# A nanobody against a Nudix hydrolase domain

A glutamate on a helix stood out at this site, a negative charge with tyrosine and phenylalanine close by. The target was a Nudix hydrolase domain-containing protein from Pseudomonadota, possibly one domain of it, and the binder was a nanobody. All structures and binding effects here came from computation, with none measured.

Target sequence: MTAIKTKALCIFRYQDKVLLSQGYDPSTDETYFRPIGGGIEFGETSRQAVEREVFEEIDQQMTDAKLLCVLENLFSFDGQPGHEIVFVYEAKFMDETLYKQPEIQGRESTGLSYIARWLSEEQITLKQYPVYPKGIEYWLFK

Starting nanobody: QVQLVESGGGLVQPGRSLRLSCAASGYPLSLYSAAWYRQAPGKQRELVASITRKGITEYADSVKGRFTISRDNGKNTVYLQMNSLKPEDTAVYYCNVGLRSYWGQGTQVTVSS

The two are predicted to dock like this:
């Protein structure tokens, strides 16, 4: 039996840039990016989850959260089907000093540290950095 | 469901030209950036050319001046014009849309005398 996983992510914008967490995929030897967020827990709405995850990972509060879209990802991993539903929000930081910091330190619930960076559409698309989840590009730069 | 179908590959002599097409269905290409990748036998897949939603392009050094990526959002198609082909250009060419989100199945390009 496989389960559908649910996630909530948030896009933060400043001028022509969006904030993305940076990761490294050793299987492809590539840097990748995704918005900050994580899994939705039992008893939470997607808004509650994204607010909790941003607070837990980068110690920040958001304002003006708005649901942009819901993405469905069907994939295969290690011979098993994968299925996730991703709620994509946009919001603003309550603490405006974050917009002046080129890098923001974060920590996933697993304990892994990461750096989030402000990146422009051109910085990502000309170099074709992978951005997850699948299908999110339009929403990042709309 | 996004489908990407490449066409235009084949066997050609060095110095000749080919034009690859990548036809998209399911979603408008205008929502996404696009790129062409290639993979030669025994090598890793490499980026050949990219084009932003606004039409700004970038190329691998090995193909600059010879290859041109373009898009026609009205036909929902991305192109790779490949001129002055060399044996080193032999590879399977893949269309990609959406920053690694959606891939075609690939089209073979073979350049040999």

Numbering is sequential along each chain, rather than by an antibody scheme. That glutamate, target E137, was hydrogen-bonded to binder S33 in CDR1. CDR2 lay against target E121 and L126, while CDR3 ran along the target loop from Q128 to G135. Each step changed the parent, the best design up to that point.

## 1. L31F and R100Y

Predicted affinity rose with L31F in CDR1 and R100Y in CDR3. F31 packed on target Y138 as leucine had, now pairing aromatic rings. Y100 stayed against target P130 but gave up arginine's salt bridge with E30 and hydrogen bond to the Q128 backbone.

Elsewhere, binder Y32 met target G135 and binder L99 gained a backbone hydrogen bond with V131, while binder S33, A35 and S50 each lost some contact. This step could not separate the two changes, and both were carried forward.

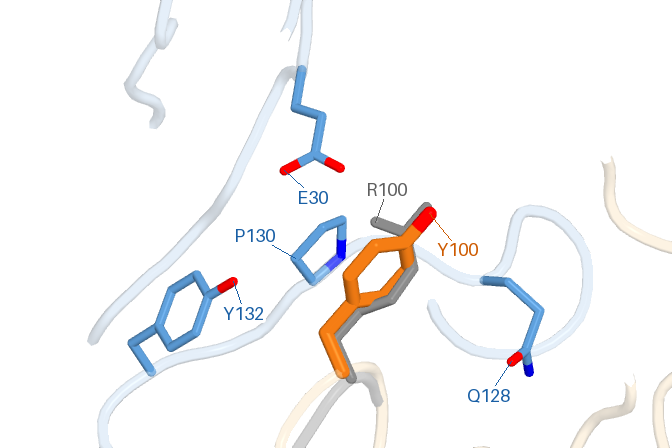
R100Y near target E30, Q128, P130 and Y132, with the old side chain gray, the new one orange and target residues blue. Throughout, dashed lines are the polar contacts of just the one model drawn; the text counts only contacts that most of the models share.

## 2. T52S

Computed binding went up with T52S in CDR2, and this design became the parent. Threonine and serine alike only grazed target T125, so the contacts did not explain the benefit of removing a methyl group.

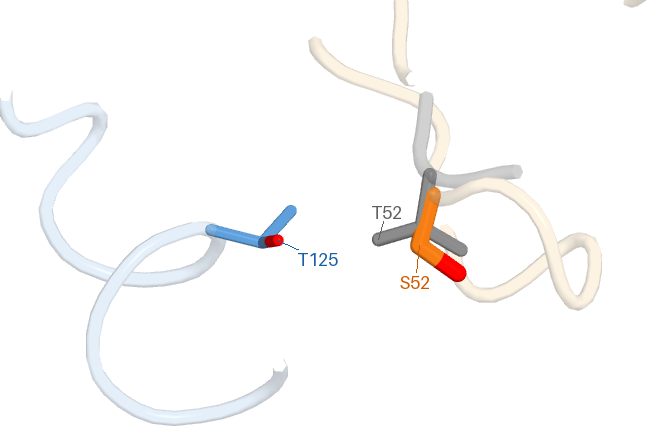
T52S beside target T125.

## 3. S33T

With S33T in CDR1, predicted affinity fell sharply and the change was dropped. Serine had hydrogen-bonded to target E137 through both backbone and side chain, whereas the variant had no reliable pose. Threonine retains a hydroxyl, so its extra methyl may have crowded the position.

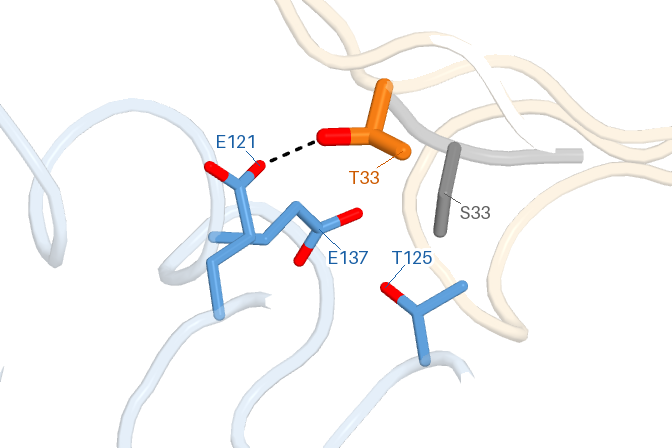
S33T with target E121, T125 and E137.

## 4. Y32I

Y32I, also in CDR1, sent computed binding far down and was not kept. Tyrosine had rested on target G135, but isoleucine found no lasting contact. The nanobody shifted, losing L99's backbone bond with target V131 and Y100's packing on target E30. The flat ring, well suited to lying against glycine, had probably helped seat the binder.

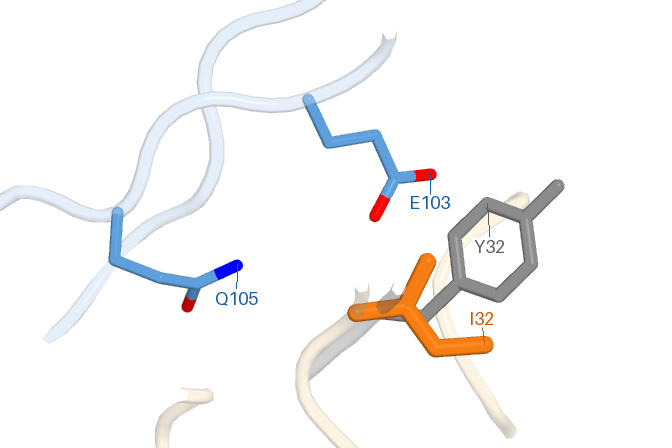
Y32I with target E103 and Q105, the old binder laid onto the new pose.

## 5. G98A

A large fall in predicted affinity followed G98A in CDR3, so glycine stayed. It had only brushed target V131 and E137, yet alanine left the complex without a dependable pose. Either space was tight or the loop needed a backbone shape that favors glycine.

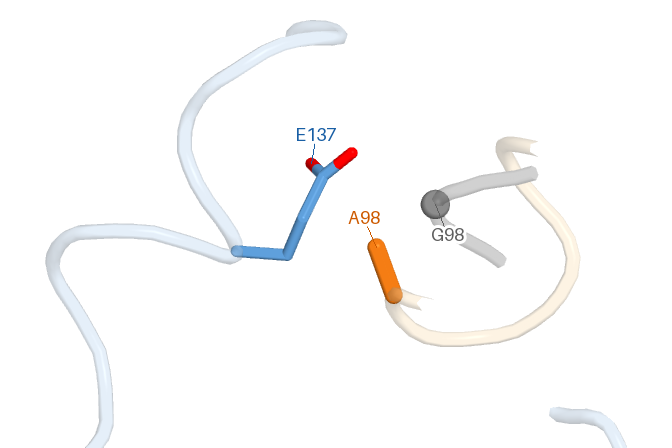
G98A near target E137.

## 6. S50L

S50L in CDR2 raised predicted affinity and joined the parent. Serine had packed on target Q128, and leucine reached L126 as well, plausibly covering more nonpolar surface. Binder Y100 also gained contact with Q128, although binder R53 lost its hydrogen bond to the target F141 backbone.

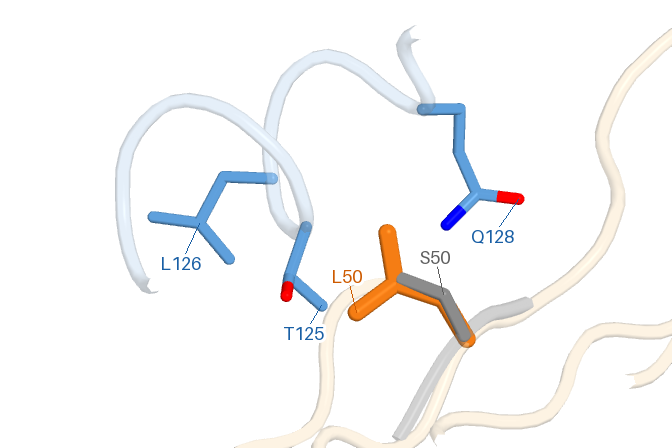
S50L among target T125, L126 and Q128.

## 7. L99A

Computed binding went down steeply with L99A in CDR3, which was discarded. Alanine kept the backbone bond with target V131 but lost leucine's packing on I124, Q128, V131 and E137, probably leaving a hollow. New hydrogen bonds from binder R53 and Y102 to the target backbone did not compensate.

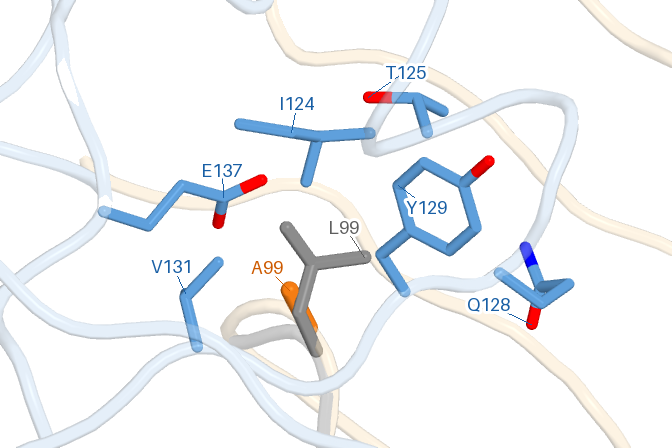
L99A with target I124, T125, Q128, Y129, V131 and E137.

## 8. F31V and S33P

Together, F31V and S33P in CDR1 made predicted affinity fall heavily, and neither was kept. No trustworthy pose emerged to compare with F31's packing on target Y138 and S33's bonds to E137. Valine has less reach than phenylalanine, and proline lacks both a hydroxyl and a backbone NH, so either could have been responsible.

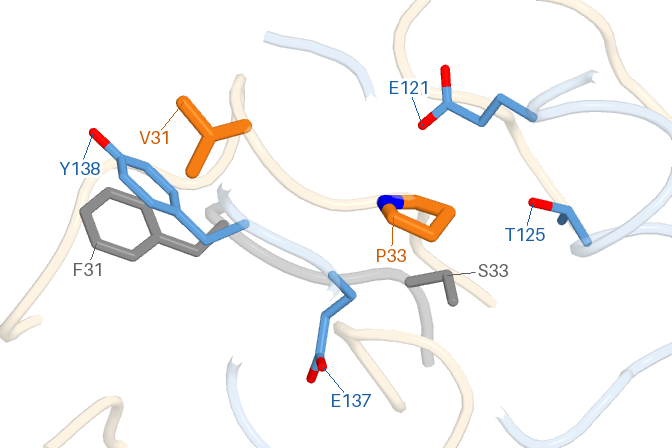
S33P and F31V with target E121, T125, E137 and Y138.

## 9. Y100R

Restoring arginine in CDR3 with Y100R brought computed binding down, so tyrosine remained. In place of tyrosine's packing on target Q128 and P130, arginine touched P130 and recovered the E30 salt bridge and the bond to the Q128 backbone. Binder R53 also regained target F141. The ring may simply have suited this loop better, since charged groups pay a price for shedding water.

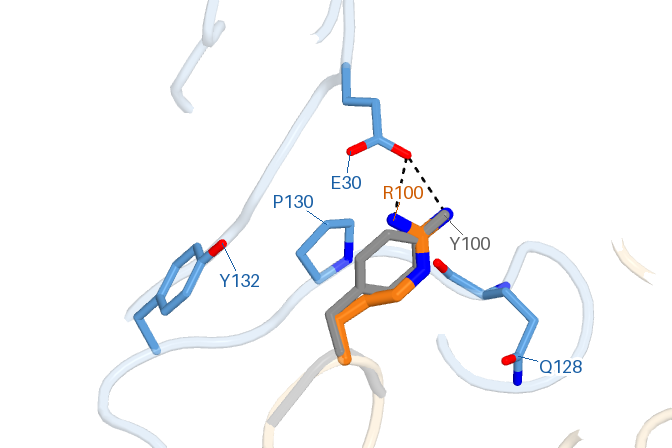
Y100R near target E30, Q128, P130 and Y132.

## 10. L99F

Predicted affinity fell a long way with L99F, leaving the parent unchanged. The ring kept target I124, V131 and E137 and reached T125 and F141, but lost Q128. Binder R53 gained a bond to the target F141 backbone, while binder Q1 lost its bond to the E72 backbone. With alanine also faring poorly, the pocket appeared to select for leucine's size and shape.

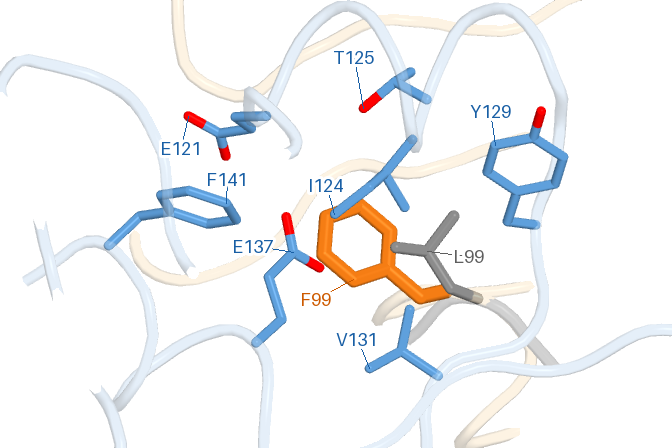
L99F with target E121, I124, T125, Y129, V131, E137 and F141.

## 11. S33E

For S33E, computed binding went down drastically, and serine was retained. The variant had no credible pose. A longer, negatively charged side chain had replaced the hydroxyl bonded to target E137, making repulsion and crowding likely causes.

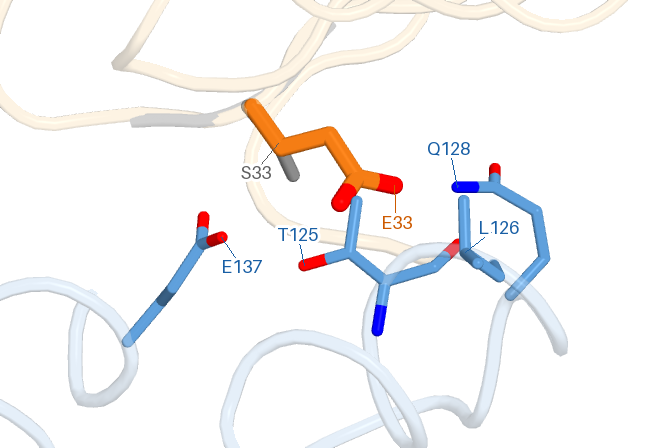
S33E with target T125, L126, Q128 and E137, the variant laid onto the earlier design's pose.

## 12. L50V and R53L

The CDR2 pair L50V and R53L lowered predicted affinity greatly and was set aside. V50 kept target L126 but traded Q128 for T125. L53 packed on target E121 and F141, without arginine's salt bridge to E121. Binder Y37 picked up Q128, and Q1 again lost its bond to target E72. Lost charge pairing was a plausible cause, but neither change was isolated.

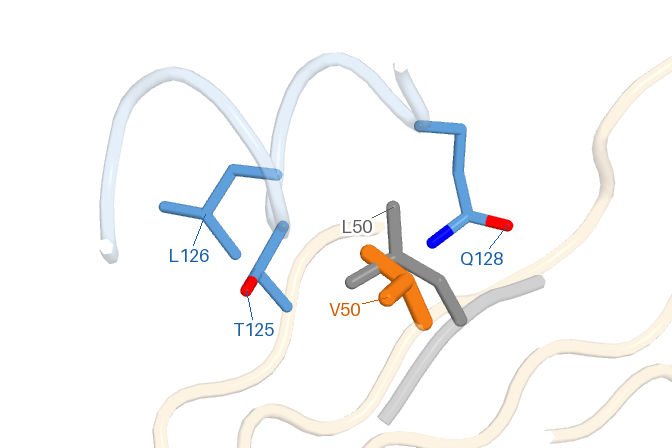
L50V among target T125, L126 and Q128.

## 13. G98F

G98F drove computed binding far down and was rejected. Where glycine had skimmed target V131 and E137, phenylalanine, like alanine, yielded no convincing pose. This again suggested limited room or a backbone that needed glycine.

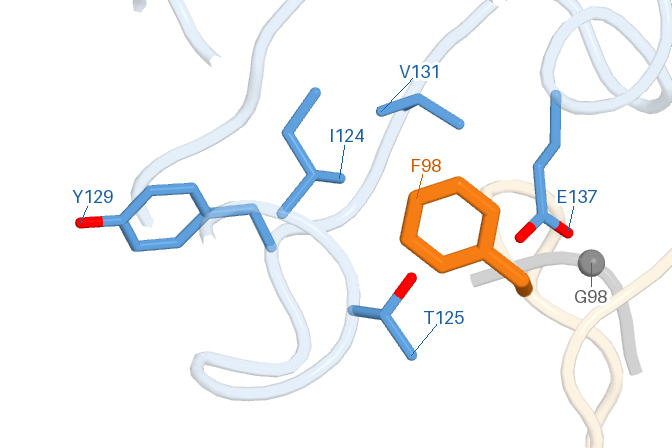
G98F with target I124, T125, Y129, V131 and E137, the variant laid onto the earlier design's pose.

## 14. S33A

Predicted affinity fell with S33A, so the parent stood. Alanine preserved the backbone bond to target E137 but lost the side-chain bond. The fall was milder than with threonine or glutamate, suggesting that small size preserved the pose and serine's hydroxyl added to it.

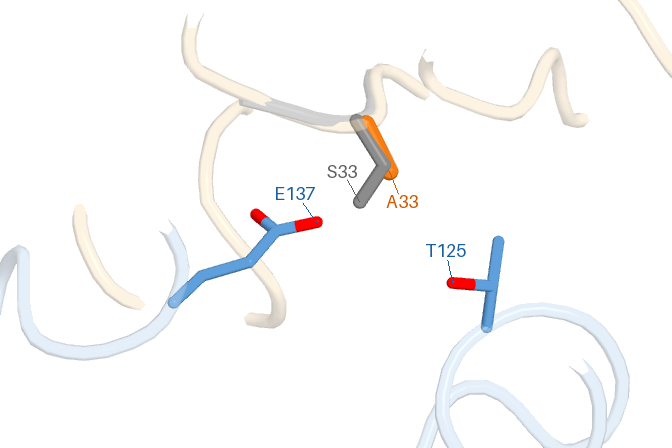
S33A beside target T125 and E137.

## 15. R53T

Computed binding went down with R53T, which was not adopted. Threonine hydrogen-bonded to target E121 where arginine had formed a salt bridge. A short, neutral partner apparently served this acid less well than a long, positive one.

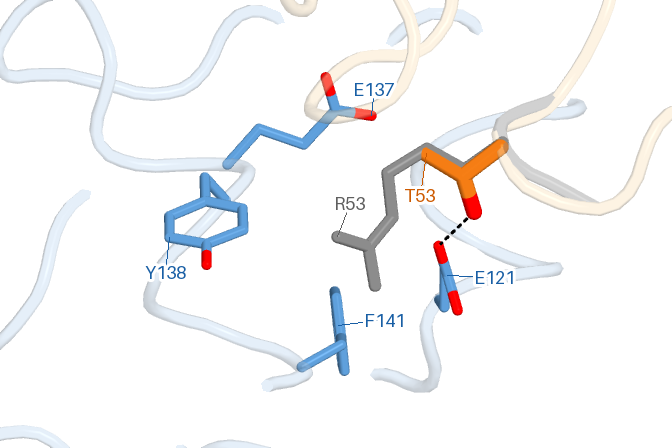
R53T with target E121, E137, Y138 and F141.

## What this target wants

The best design came from step 6 and carried L31F, S50L, T52S and R100Y. Its predicted affinity was far above the start's, and its interface was modelled with confidence.

Final nanobody: QVQLVESGGGLVQPGRSLRLSCAASGYPLSFYSAAWYRQAPGKQRELVALISRKGITEYADSVKGRFTISRDNGKNTVYLQMNSLKPEDTAVYYCNVGLYSYWGQGTQVTVSS

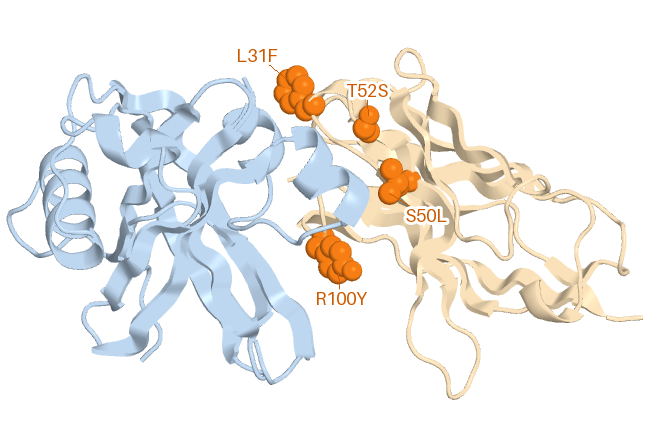
The final complex, with the target pale blue, the binder pale orange and side chains that differ from the start as orange spheres.

The predictions favored a closely fitted core: binder S33 donating hydrogen bonds to target E137, side-chain-free G98 nearby, and L99 nestled against target I124, Q128, V131 and E137. Around it, they favored binder Y32 on target G135, nonpolar L50 over L126 and Q128, aromatic Y100 on Q128 and P130, and positive R53 facing E121. Serine was preferred at binder position 52 for unclear reasons, while F31 on target Y138 was never tested alone.

They argued against added bulk or negative charge at binder position 33, a side chain at 98, shrinking or enlarging L99, and removing the ring at 32 or the charge at 53. Extra contacts alone were a poor guide, as the restored salt bridge at position 100 showed.